Reading a minibinder interface on a DUF3135 protein

An aspartate, paired with an acidic neighbor on a helix, marks this site on a DUF3135 domain-containing protein from Hyphomicrobiales. The binder is a 94-residue minibinder. All structures and binding outcomes here come from computation, and none has been measured.

Target sequence: MTQRSGSDLNDEGLASALRRFPTHAPQIRDLIMRNENFRTICDDLACAEQALLAVDRLQVGIREARRREFKEMVDTLSTEIERLLTQTKVINISGWHDKQQ

Starting binder: MKQLSKQFRIEIWRKARRKFKKQTGKKLWGLTIYLNDNGNVEVEFLTKDSEVEIELPYDIDEILGLSPEEFIEKLADDIVKALIEALEELEKQQ

That aspartate is the target's Asp44. The binder's first helix lies against it and the target's Met73, while its strands and loops extend toward the target's Arg57 and Arg66. Every mutation is in the binder, and each variant is compared with the parent sequence, the best design so far.

Q: What happens with threonine in place of Lys27 and alanine in place of Glu51?

A: Predicted affinity is much lower. Lys27, in a loop, bridged to the target's Glu12 and rested on its Cys47, while Glu51, on the third strand, paired with the target's Arg57. The short, neutral replacements hardly reach the target, so either loss could be responsible.

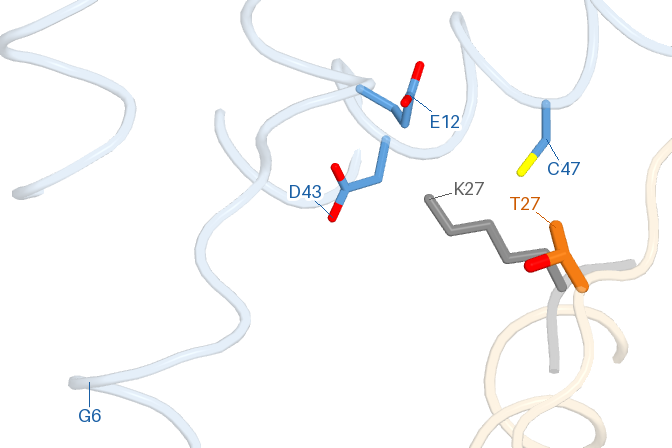
Threonine in place of Lys27 near the target's Glu12 and Cys47, with the old side chain gray, the new one orange and target residues blue. Throughout, dashed lines are the polar contacts of just the one model drawn; the text counts only contacts that most of the models share.

Q: What about valine in place of Ile10, phenylalanine in place of Trp13 and aspartate in place of Ser50?

A: This variant is predicted to bind better and becomes the parent sequence. On the first helix, valine keeps the contacts with the target's Met73 and Thr76, while phenylalanine retains only Met73 from tryptophan's broad footprint. The binder's Arg14 now reaches the target's Leu77, and loop residue Asp50 gains a backbone hydrogen bond to the target's Arg57. No single mutation can be credited.

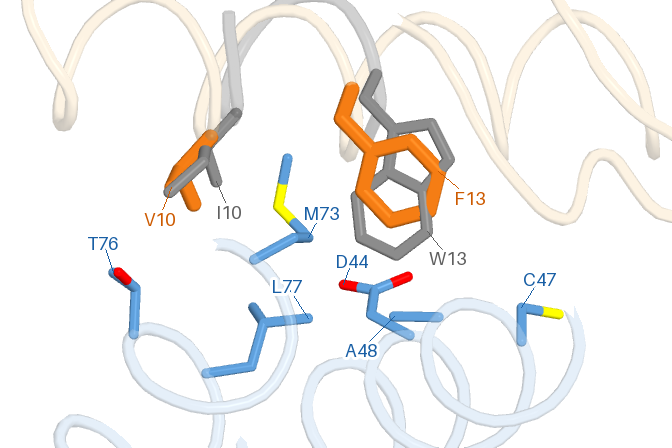
Phenylalanine in place of Trp13 and valine in place of Ile10, with the target's Met73, Thr76 and Leu77.

Q: How do asparagine in place of Arg14 and lysine in place of Arg17 fare?

A: They are predicted to diminish binding sharply, and the binder has no reliable placement. Both helix arginines formed salt bridges with the target's Asp44. Lysine keeps the charge, but may not reproduce arginine's broad, hydrogen-bonding tip.

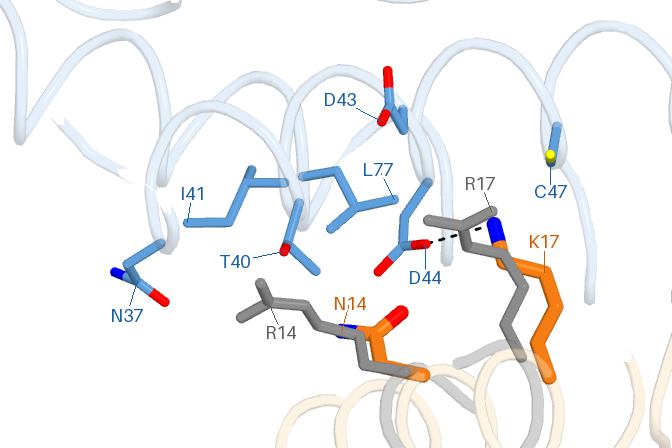
Asparagine in place of Arg14 and lysine in place of Arg17, near the target's Asp43 and Asp44.

Q: What follows from alanine in place of Glu44 and glutamate in place of Asp49?

A: Predicted affinity is lower. On the binder's second strand, alanine still touches the target's Arg66 but gives up glutamate's salt bridge, perhaps with too little bulk to compensate. Loop position 49 only grazes the target's Arg57 either way.

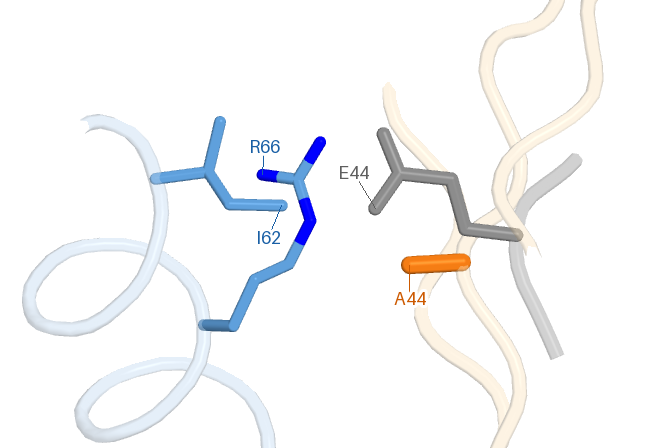
Alanine in place of Glu44, beside the target's Ile62 and Arg66.

Q: And proline in place of Lys6, with lysine in place of Glu44?

A: The pair is predicted to be very damaging. Proline loses contact with the target's Thr76 and may distort the first helix. The new lysine cannot bridge to the target's Arg66, which carries the same charge.

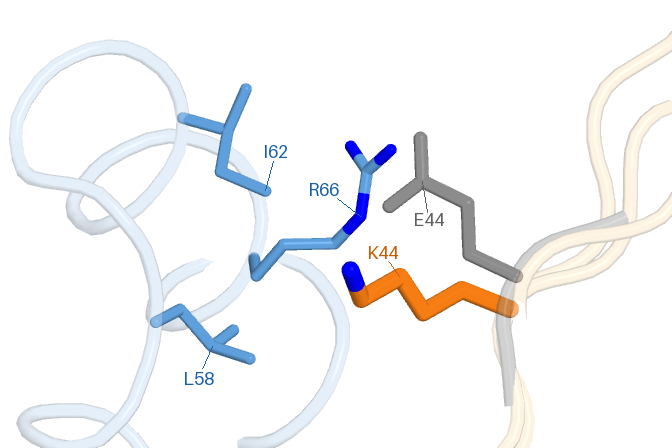
Lysine in place of Glu44, with the target's Leu58, Ile62 and Arg66.

Q: What do tryptophan in place of Arg14 and tyrosine in place of Lys48 do?

A: The variant is predicted to bind far worse, with its position on the target uncertain. Tryptophan cannot form arginine's salt bridge to the target's Asp44 and may crowd the site. Lys48 bonded to the target's Arg57 through its backbone, so its part is less clear.

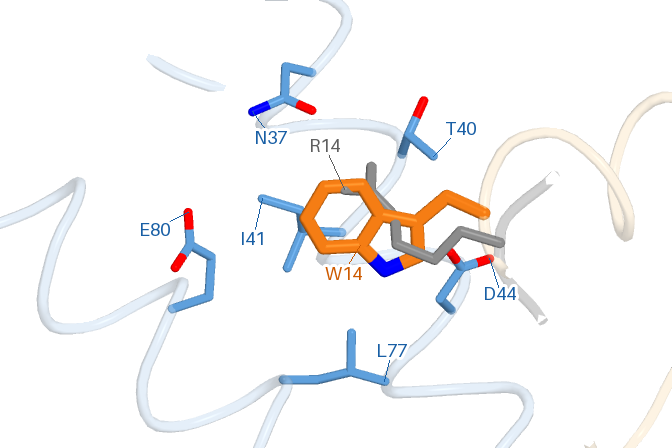
Tryptophan in place of Arg14, near the target's Ile41, Asp44 and Leu77.

Q: What comes of glutamine in place of Lys21 and leucine in place of Glu44?

A: The combination is predicted to boost binding and becomes the new parent sequence. Leucine trades the salt bridge with the target's Arg66 for nonpolar contact with its Leu58. The binder's Thr32 gains contacts with the target's Arg66 and Phe70, and its Tyr34 with the target's Glu69. Helix position 21 stays clear of the target, making leucine the likelier cause.

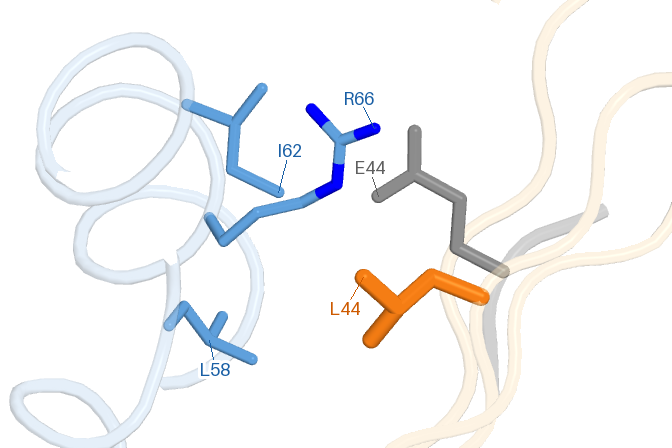
Leucine in place of Glu44, among the target's Leu58, Ile62 and Arg66.

Q: What about glutamate in place of Arg18, phenylalanine in place of Leu28 and tyrosine in place of Leu44?

A: Predicted affinity falls steeply. Glutamate removes a salt bridge from the first helix to the target's Asp44 and may repel it. Position 28 remains marginal. Tyrosine touches more of the target, including Ile62 and Phe70, but the binder's Lys27 and Trp29 leave the target's Cys47, suggesting a shifted fit.

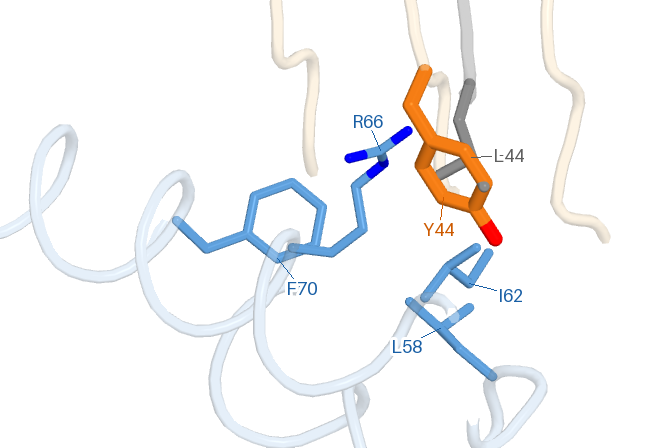
Tyrosine in place of Leu44, with the target's Leu58, Ile62, Arg66 and Phe70.

Q: How do arginine in place of Thr32 and histidine in place of Tyr34 compare?

A: These first-strand mutations are predicted to be tolerated, and the parent sequence stays. Arginine bridges to the target's Glu69 but sits near its like-charged Arg66, while histidine loses tyrosine's contacts with both. Gains and losses may cancel.

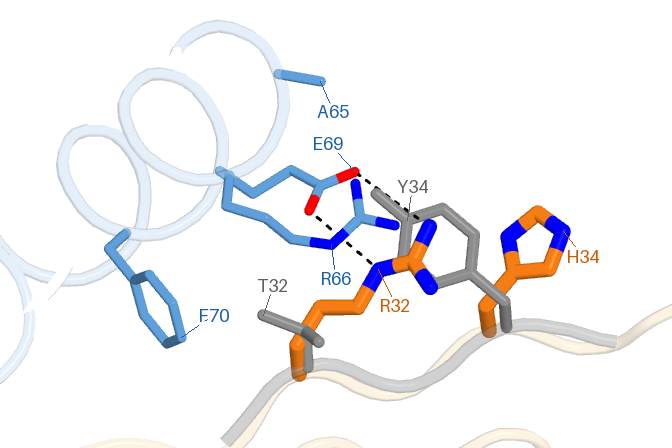
Arginine in place of Thr32 and histidine in place of Tyr34, near the target's Arg66 and Glu69.

Q: What happens with tyrosine in place of Arg9 and lysine in place of Glu53?

A: This variant is predicted to bind worse. Tyrosine rests on the target's Met73 but forfeits the helix's salt bridge to its Glu72. That seems the likelier cost, since Glu53 only brushed the target's Ile62.

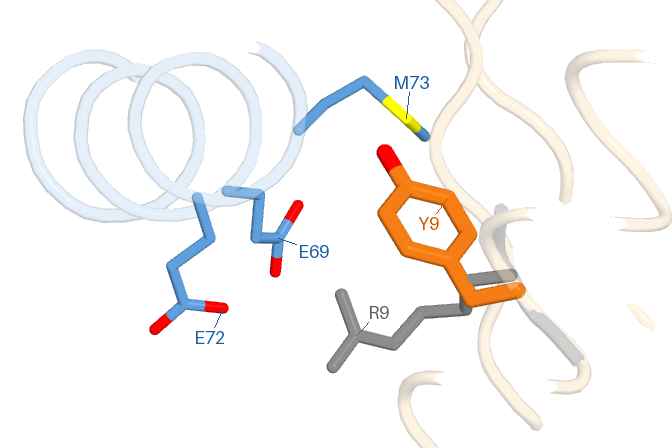
Tyrosine in place of Arg9, beside the target's Glu72 and Met73.

Q: What about histidine in place of Lys27, glutamate in place of Leu31 and tryptophan in place of Tyr34?

A: Predicted affinity is far lower, and no dependable binding arrangement emerges. Lys27 lay on the target's Cys47, and Tyr34 hydrogen-bonded to its Glu69. Leu31 scarcely met the target, so a charge there might instead upset the binder's own fold.

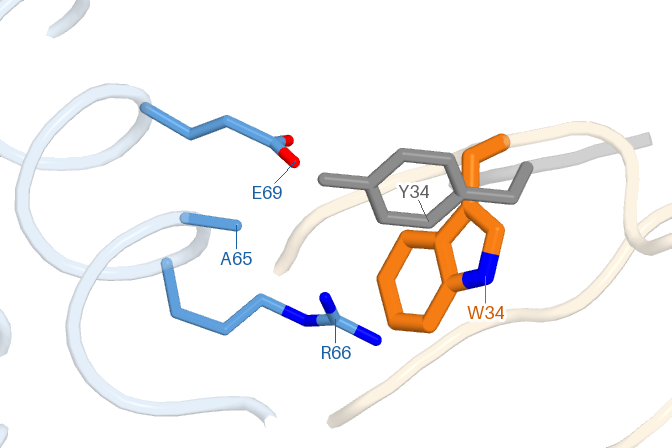
Tryptophan in place of Tyr34, laid onto the parent's pose near the target's Arg66 and Glu69.

Q: What results from leucine in place of Phe13 and tryptophan in place of Arg17?

A: They are predicted to diminish binding greatly. Leucine keeps contact with the target's Met73. Tryptophan lies against the target's Asp44, Cys47 and Ala48 but cannot pair with the acid, a plausible reason for the drop.

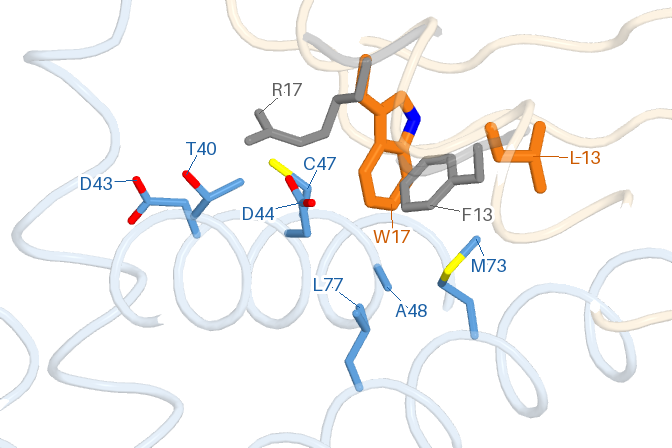
Tryptophan in place of Arg17 and leucine in place of Phe13, with the target's Asp44, Cys47 and Met73.

Q: And arginine in place of Lys27, with valine in place of Leu46?

A: Predicted affinity is about the same, so neither is kept. Arginine stays on the target's Cys47 and adds salt bridges to its Glu12 and Asp43. On the second strand, the smaller valine holds the target's Phe70 but loses its Ala51, possibly offsetting any gain.

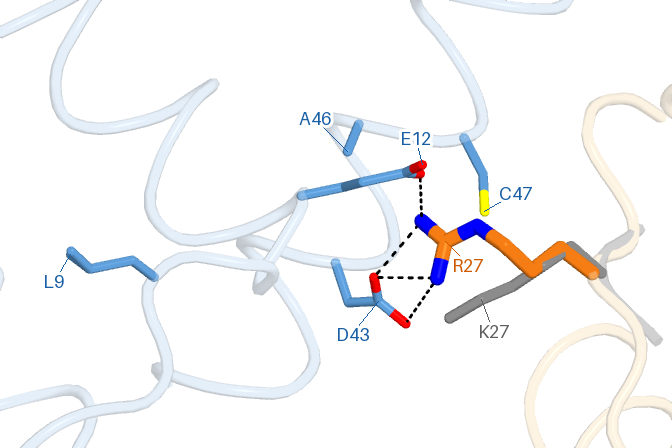
Arginine in place of Lys27, near the target's Glu12, Asp43 and Cys47.

Q: How do glutamine in place of Arg14 and arginine in place of Tyr34 fare?

A: Both together are predicted to be tolerated, leaving the parent sequence in place. Glutamine replaces the salt bridge to the target's Asp44 with a hydrogen bond, so charge appears dispensable here. Arg34 pairs with the target's Glu69, though close to its positive Arg66.

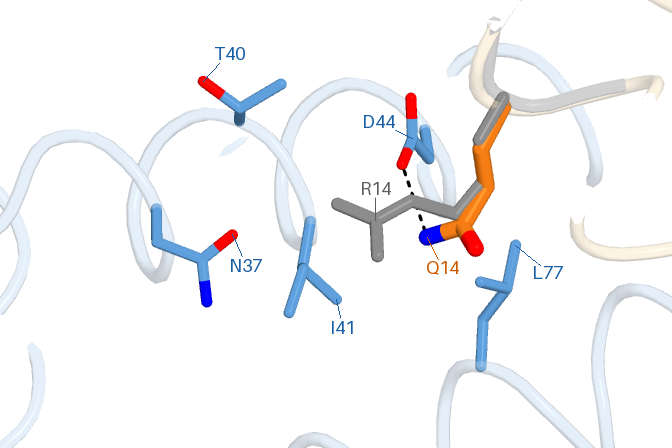
Glutamine in place of Arg14, with the target's Asp44 and Leu77.

Q: What follows from histidine in place of Arg17, aspartate in place of Tyr34 and serine in place of Leu46?

A: The set is predicted to be severely damaging, and the model cannot settle on a complex. Histidine probably loses the salt bridge to the target's Asp44, aspartate may repel its Glu69, and serine offers little to its nonpolar Ala51 and Phe70.

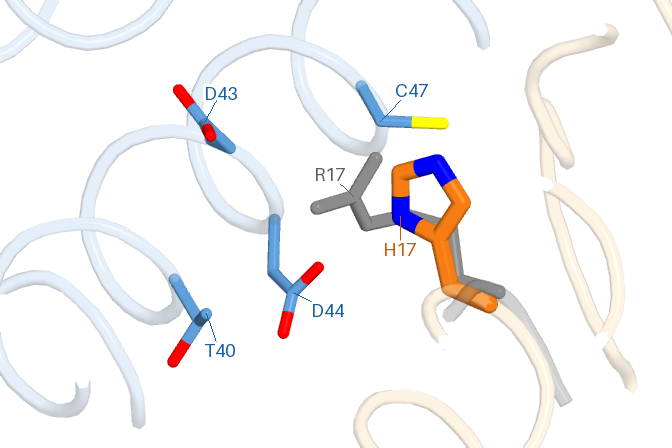
Histidine in place of Arg17, near the target's Asp43, Asp44 and Cys47.

Q: What about glutamine in place of Arg18, alanine in place of Ile60 and lysine in place of Glu85?

A: Predicted affinity is essentially unchanged, and none is carried forward. Glutamine gives up the salt bridge to the target's Asp44, perhaps affordable while the binder's Arg14 and Arg17 remain. The other mutations lie on helices away from the interface.

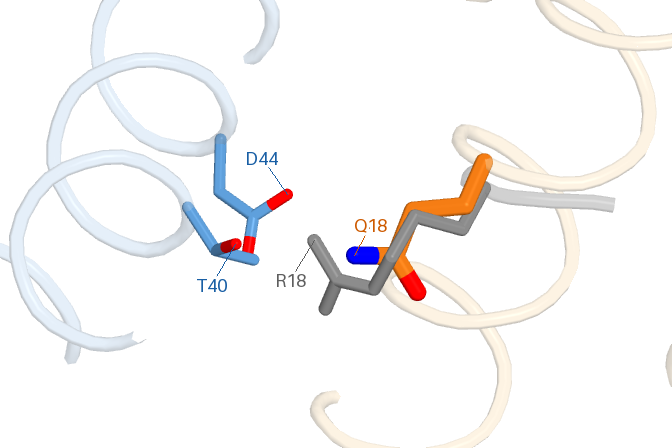
Glutamine in place of Arg18, beside the target's Thr40 and Asp44.

The best design carries Val10, Phe13, Gln21, Leu44 and Asp50. It is predicted to bind far better than the starting binder, with a confidently modelled interface.

Final binder: MKQLSKQFRVEIFRKARRKFQKQTGKKLWGLTIYLNDNGNVEVLFLTKDDEVEIELPYDIDEILGLSPEEFIEKLADDIVKALIEALEELEKQQ

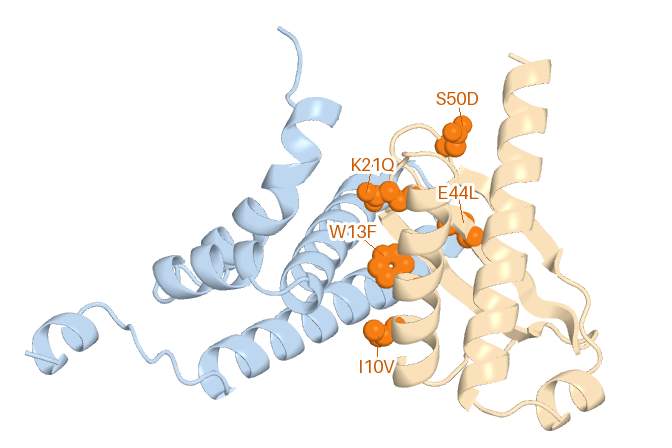
The final complex, with the target pale blue, the binder pale orange and side chains that differ from the start as orange spheres.

The predictions favor arginines facing the target's acids. Every variant replacing the binder's Arg17, at the target's Asp44, is predicted to bind far worse, although each carries other mutations. Binder positions 14 and 18 can each take glutamine, and Arg9 appears useful opposite the target's Glu72. Position 27 seems to prefer lysine or arginine, and the binder's Glu51 and preceding loop hold the target's Arg57.

Elsewhere, the models favor moderately sized nonpolar side chains: the binder's Val10 and Phe13 on the target's Met73, Leu44 on its Leu58, and leucine or valine at binder position 46 on its Phe70. The binder's Trp29, never varied, covers the target's Cys47 and Ala51. The predictions argue against proline in the first helix, acids facing the target's Asp44 or Glu69, and large aromatic rings in place of charge-pairing arginines.